# A minibinder for an alphaproteobacterial 8-oxo-dGTP diphosphatase

Target, 8-oxo-dGTP diphosphatase: MKTVVCVAIVNEDDEILLSQRPPKKHLSGLWEFPGGKVEMGETPENALIREVKEELNIDISQKCIAPLTFSEFDYGDFHLLLLLYICRKWEGNPQSMEKNWLKWVKPNMLRKYAMPPADDALIYSIQDLF

Starting binder, 94 residues: RSELERVAERVLDGLTPRQREAVIRAYESFSEEQKEELKEHVRENEPDIREQAEEFGSMSVEDRIDFVARLLAAVPGEEAIRGQELMRELIAAQ

Predicted structure:
Amino acid sequence: MKTVVCVAIVNEDDEILLSQRPPKKHLSGLWEFPGGKVEMGETPENALIREVKEELNIDISQKCIAPLTFSEFDYGDFHLLLLLYICRKWEGNPQSMEKNWLKWVKPNMLRKYAMPPADDALIYSIQDLF
Amino acid sequence: RSELERVAERVLDGLTPRQREAVIRAYESFSEEQKEELKEHVRENEPDIREQAEEFGSMSVEDRIDFVARLLAAVPGEEAIRGQELMRELIAAQ
């Protein structure tokens, strides 16, 4: 089982930040919520803070993130547990630090972007907040 | 001249005729709203996209197709997904 954390970053216009990483071996082109794997000895929240800084160069604090929901998906090779947080406040401006392309998306448009199955399963819970 | 047109020029010059036809077909299947979304996306990510487009001709065939598929995937809707899948099939058929 792999545990991954991700975050719905919400700006003042109620848009959600999506990130598209460059494909490695496959032409994915899929959009995802920013985040990454929880490493050994790392709490989920600290993993999120670290991954968001690495990917977007913004600083979020534990008091500004809240758990929202989670999804599970069996990719065949491994079972994924994806923990979703929400964040409405951070320091800095999101920037592409890993050649990821960024897009702010209205909640009602989220389903029109191709996402991994685990991320896609989170959309309904995010949309309920608006 | 829009940044998307600059990127398109570099991309199309670096593709085979068959790949070029696939890209054009995918783009022409987009609505006017989807085309505008792509233009805005390119503007919003201009530094990164422009830099990669300028390097397009020196990319491997696989990397070129990845870049194009990634651009097409920036547009919402089923047509963008189908265009992305078509490009992947063209690579696999080589």

The target's site includes strand residues Q20, W101, L102 and K103, loop residues such as P23, W31, S96, K99 and Y113, and helical M109 and K112. The binder meets it mainly with helices 3, 4 and 5 and the loop after helix 5. Every structure and binding effect here is computed, not measured. Each step alters the running best, initially the starting binder, and all substitutions are in the binder.

## Around the target's W101 and Y113

Q: Assess whether Q to E at position 52 damages binding to the target.

A: It doesn't; predicted binding improves, and E52 is kept. On helix 4, Q52 only grazes the target's W101, whereas E52 packs against it and forms a hydrogen bond. A carboxylate is a good acceptor for the indole NH, which may outweigh the binder's R70 losing its bond to the backbone of target Q20.

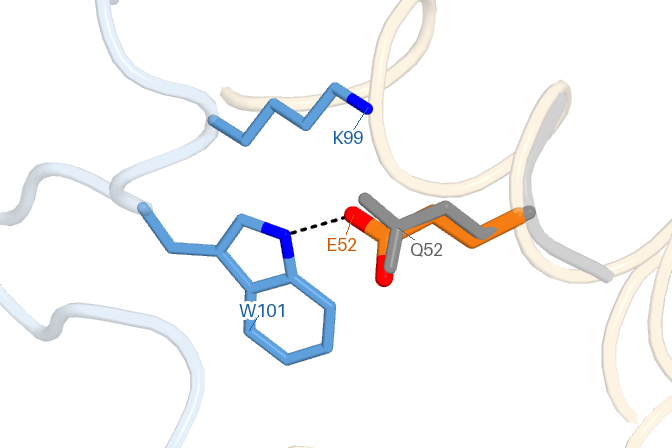
Q to E at position 52 near target K99 and W101, with the old side chain gray, the new one orange and target residues blue. Each close-up shows one of several predicted models, with close polar atoms joined by dashes; the discussion ignores those that don't recur across predictions.

Q: Suppose someone swaps in F for P at position 76. Would that be an upgrade for binding?

A: No, a large predicted downgrade, so P76 stays. This loop proline rests against the target's M109, K112 and Y113; with F, no reliable bound arrangement emerges. Proline's compact, rigid ring may shape the loop to fit.

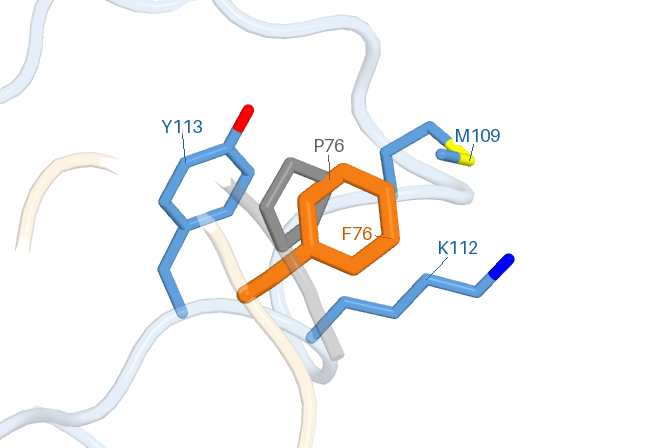
P to F at position 76, with target M109, K112 and Y113.

Q: Up, down, or flat: binding after E to F at position 52?

A: Far down in the prediction, and E52 remains. The model cannot place the binder with confidence. F is bulkier and cannot take over E52's hydrogen bond to the target's W101, suggesting that this spot needs a polar partner.

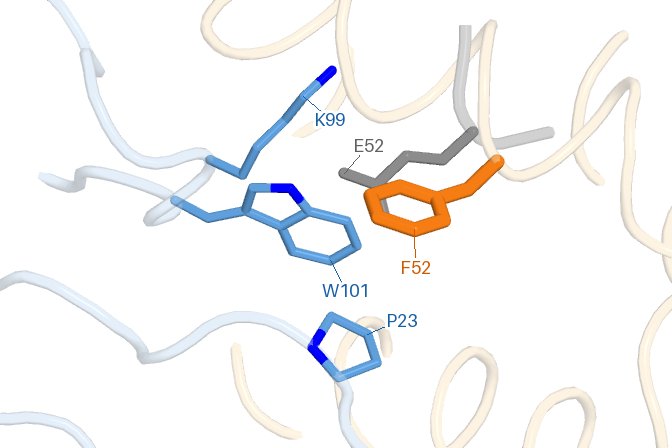
E to F at position 52, with target P23, K99 and W101.

Q: Does R to I at position 70 compromise recognition of the target?

A: Yes, predicted recognition is badly compromised, so R70 stays. From helix 5, it lies against the target's Q20, P23 and W101 and hydrogen-bonds to the backbone of K99. Isoleucine, which yields no dependable complex, probably lacks the necessary reach and polar tip.

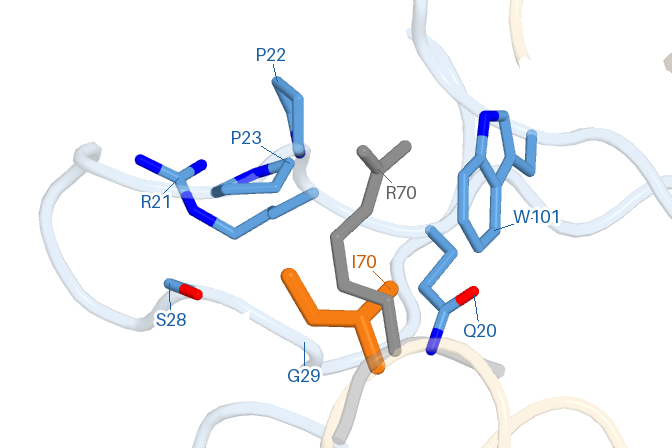
R to I at position 70, with target Q20, P23 and W101 among its neighbors.

## Helix 3 and the target's K103

Q: Verdict on E to D at position 37?

A: Beneficial in the prediction, and D37 joins the running best. Both acids form a salt bridge with the target's K103. D gives up E's packing against that lysine, but the backbone of binder A74 gains a hydrogen bond to it. The shorter acid may hold K103 where both partners can reach it.

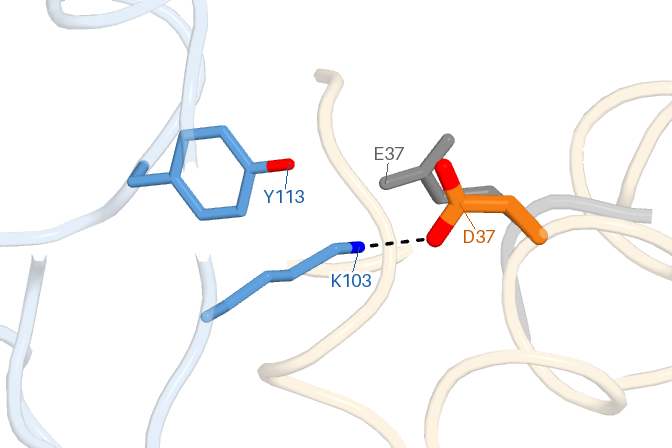
E to D at position 37, with target K103 and Y113.

Q: Assess whether D to A at position 37 damages binding to the target.

A: It does; predicted binding suffers, and D37 is retained. Alanine hardly reaches the target's K103, and both the salt bridge and the bond from binder A74 disappear. This supports the idea that the acid positions the lysine.

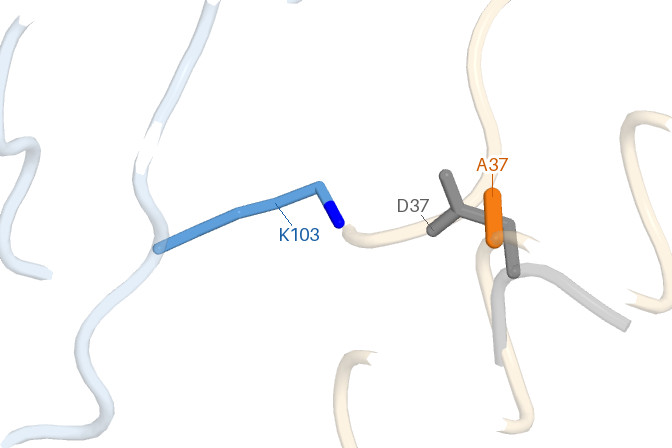
D to A at position 37, with target K103.

Q: Suppose someone swaps in F for H at position 41. Would that be an upgrade for binding?

A: Yes, a predicted upgrade, and F41 is carried forward. In the running best, H41 packs only against the target's W31; F41 contacts W31, W101 and K103. A larger, nonpolar ring plausibly suits two tryptophans and a lysine's hydrocarbon stem.

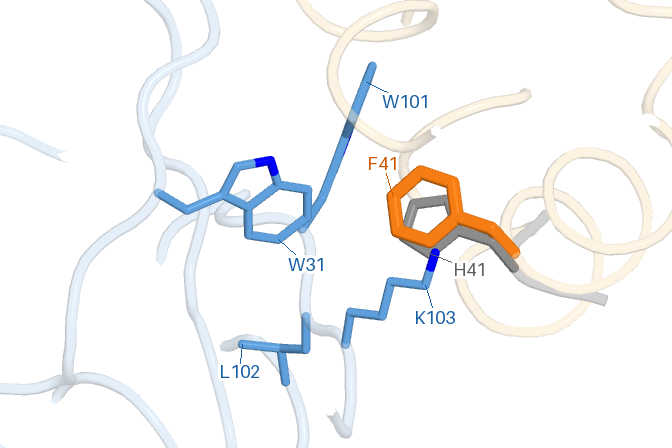
H to F at position 41, with target W31, W101, L102 and K103.

Q: Up, down, or flat: binding after F to R at position 41?

A: Sharply down, as modelled, so F41 stays. Its packing on the target's W31, W101 and K103 gives way to an uncertain placement of the binder. Arginine removes the ring and brings positive charge near K103; either could be responsible.

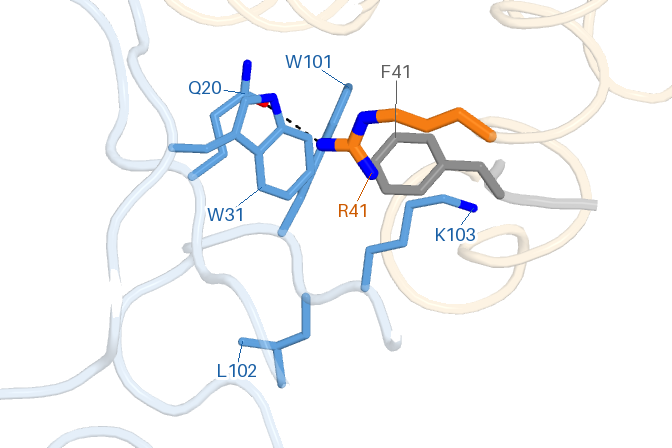
F to R at position 41, with target W31, W101 and K103 among its neighbors.

## Helix 5 and its surroundings

Q: Does R to W at position 70 compromise recognition of the target?

A: Yes, severely in the prediction, and R70 remains. At this point it hydrogen-bonds to the target's Q20 through both side chain and backbone, and packs on Q20, P22 and W101. Tryptophan gives no credible complex, perhaps because a rigid double ring cannot follow the path of a slender arginine.

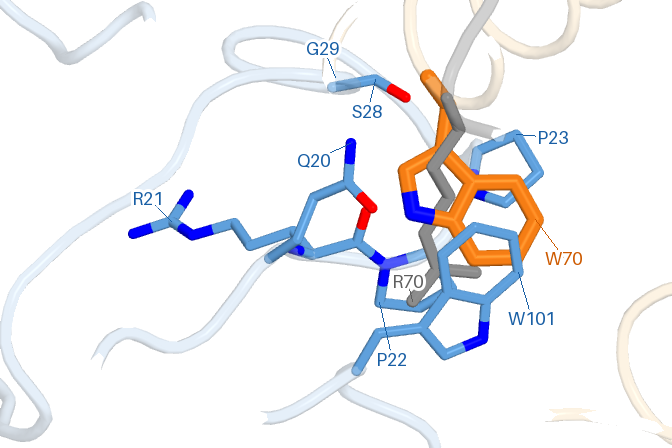
R to W at position 70, with target Q20, P22 and W101 among its neighbors.

Q: Verdict on R to S at position 70?

A: Predicted to be detrimental, so R70 stays. Serine keeps the backbone bond to the target's Q20 and touches W101, but loses the side-chain bond and the packing on Q20 and P22. Binder E52 also lets go of W101, while binder D63 newly meets target K24. Serine appears to fit while doing only part of arginine's job.

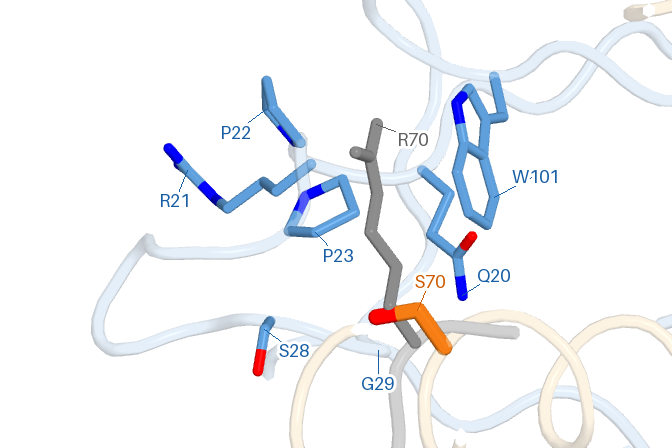
R to S at position 70, with target Q20, P22 and W101 among its neighbors.

Q: Assess whether F to V at position 41, together with L to K at position 71, damages binding to the target.

A: It does; predicted binding suffers greatly, and neither is kept. F41 and L71 both pack on the target's W101, and the variant has no trustworthy docking. Shrinking one hydrophobic side chain and charging the other probably spoils that packing, though the blame cannot be divided.

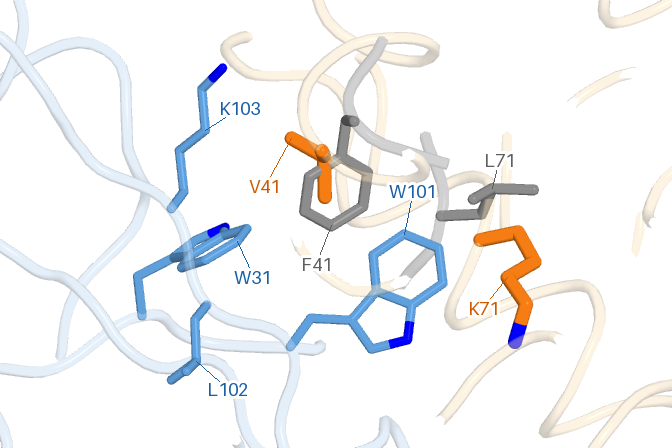
F to V at position 41 and L to K at position 71, with target W31, W101, L102 and K103.

Q: Suppose someone swaps in A for E at position 52 and A for P at position 76. Would that be an upgrade for binding?

A: No, a steep predicted downgrade, and both are dropped. A52 loses the grip on the target's W101 and finds no lasting partner. A76 still touches target Y113, but no longer M109 or K112. Backbone bonds from binder R70 to target Q20 and from binder A73 to target W31 also vanish. Either substitution, or both, could explain the fall.

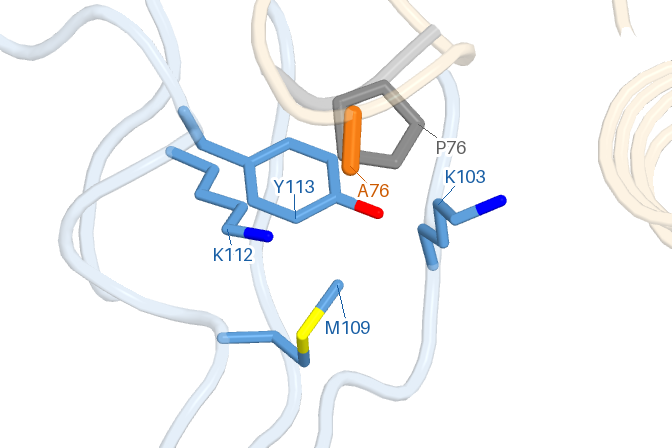
P to A at position 76, with target K103, M109, K112 and Y113.

## Helix 4 and the target's S96 loop

Q: Up, down, or flat: binding after D to H at position 48 plus A to D at position 73?

A: Up, by prediction, and both enter the running best. On helix 4, H48 trades D48's salt bridge with the target's K99 for a hydrogen bond to the backbone of S96, still packing on K99. On helix 5, A73 touches target G29 and bonds through its backbone to W31, whereas D73 has no consistent contact. Binder R70 loses its backbone bond to target Q20 and its contact with P22, and binder P76 leaves target M109. With so much lost, the contacts do not readily explain the gain.

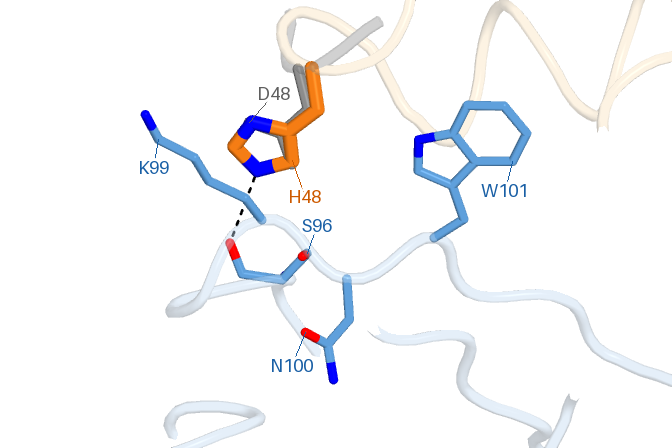
D to H at position 48, with target S96, K99, N100 and W101.

Q: Does H to D at position 48 compromise recognition of the target?

A: Yes, predicted recognition is heavily compromised, so H48 stays. D48 merely brushes the target's S96 and N100, without the S96 bond or K99 packing. New contacts from binder R70 to target Q20 and P22, and from binder A80 to target A114, do not compensate. Because D73 is unchanged, this step isolates histidine's value in that setting, perhaps as a ring that both packs and donates a hydrogen bond.

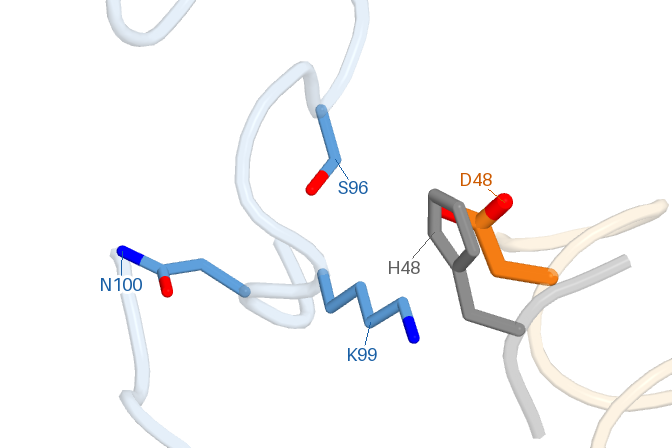
H to D at position 48, with target S96, K99 and N100.

## Where helices 3 and 5 meet the target's strands

Q: Verdict on R to T at position 70?

A: Strongly detrimental in the model, and R70 remains. It now hydrogen-bonds to the target's Q20 and packs on P23 and W101; threonine leaves the binder without a convincing placement. Lost reach is a likely cause, though the contacts do not explain why the similarly short serine did less harm in an earlier design.

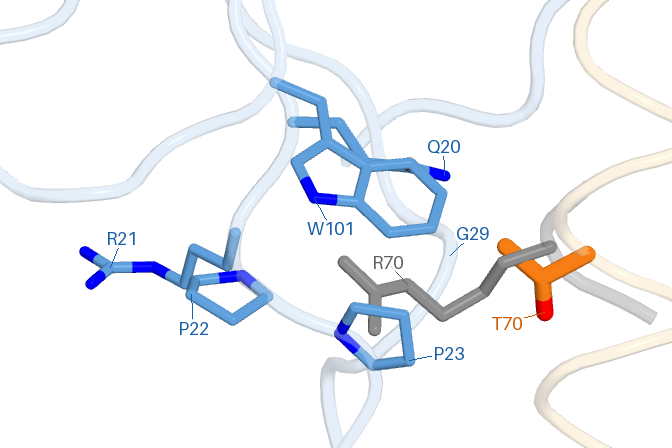
R to T at position 70, with target Q20, P23 and W101 among its neighbors.

Q: Assess whether F to L at position 41, together with A to F at position 74, damages binding to the target.

A: It does; predicted binding suffers badly, and neither is adopted. L41 retains only the target's W101. F74 packs on target W31 and K103, formerly contacts of F41, but lacks A74's backbone bonds to K103 and Y113. The binder shifts: its E40 and E44 replace D37 as partners of target K103, its N45 packs on target L102, and its E52 stops packing on target W101. Moving the bulk to helix 5 may force this shift, but neither substitution is isolated.

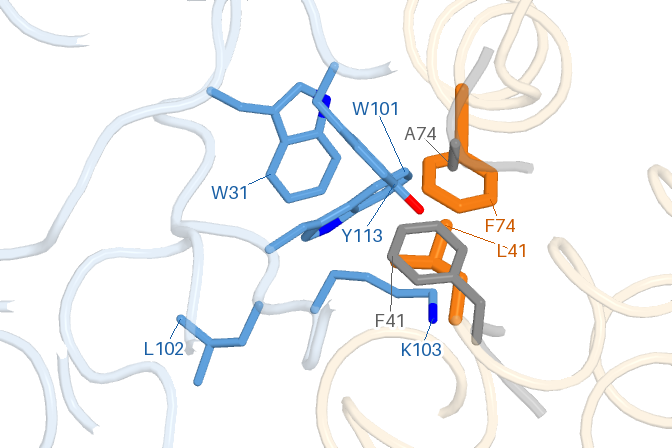
F to L at position 41 and A to F at position 74, with target W31, W101, L102, K103 and Y113.

Q: Suppose someone swaps in E for R at position 70. Would that be an upgrade for binding?

A: No, a major predicted downgrade, so R70 stays. No well-defined complex forms. Shorter and oppositely charged, glutamate presumably cannot reproduce arginine's bond to the target's Q20 and its packing on P23 and W101.

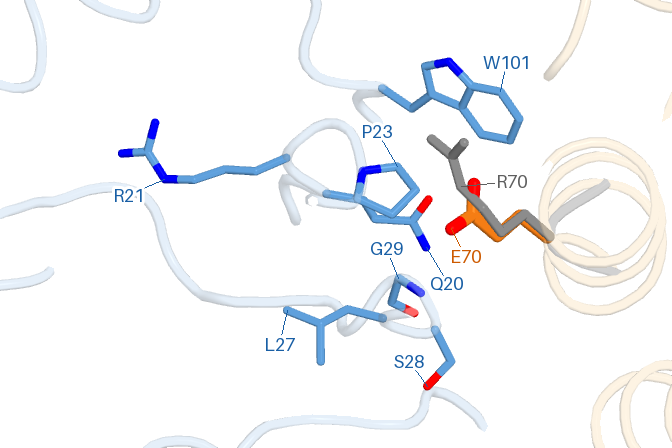
R to E at position 70, laid onto the earlier design's pose, with target Q20, P23 and W101 among its neighbors.

## The whole interface

The overall best carries D37, F41, H48, E52 and D73. Its interface is confidently modelled, and its predicted binding is far better than the starting binder's.

Final binder: RSELERVAERVLDGLTPRQREAVIRAYESFSEEQKEDLKEFVRENEPHIREEAEEFGSMSVEDRIDFVARLLDAVPGEEAIRGQELMRELIAAQ

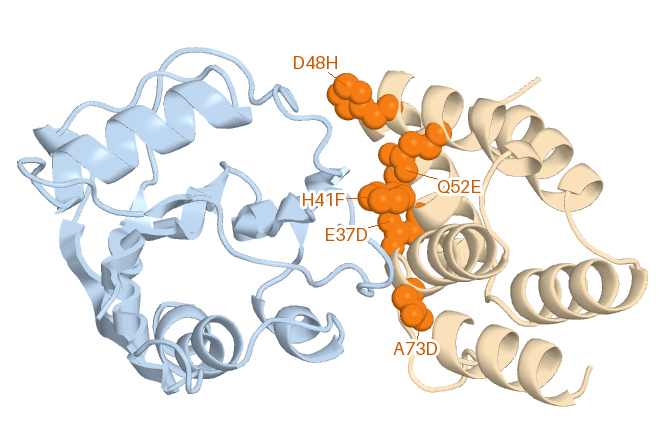
The final complex, with the target pale blue, the binder pale orange and side chains that differ from the start as orange spheres.

The predictions favor a binder built around the target's W101. Binder F41, N45, I49, F67, R70 and L71 pack against it, and an acid at position 52 adds a hydrogen bond. Position 41 does best with a nonpolar aromatic ring that also reaches target W31 and K103, and position 37 with a short acid for K103. Position 70 favors arginine, spanning target Q20, P23 and W101, over every alternative tried. At the edges, the predictions favor histidine at 48 for the target's S96 loop, at least alongside D73, which shows no benefit of its own, and proline at 76 against target K112 and Y113.

They disfavor replacing R70, removing the acid at 37, putting arginine at 41, or putting phenylalanine at 52 or 76. A charge at 71 and bulk at 74 also look risky, though each appears only in a paired substitution.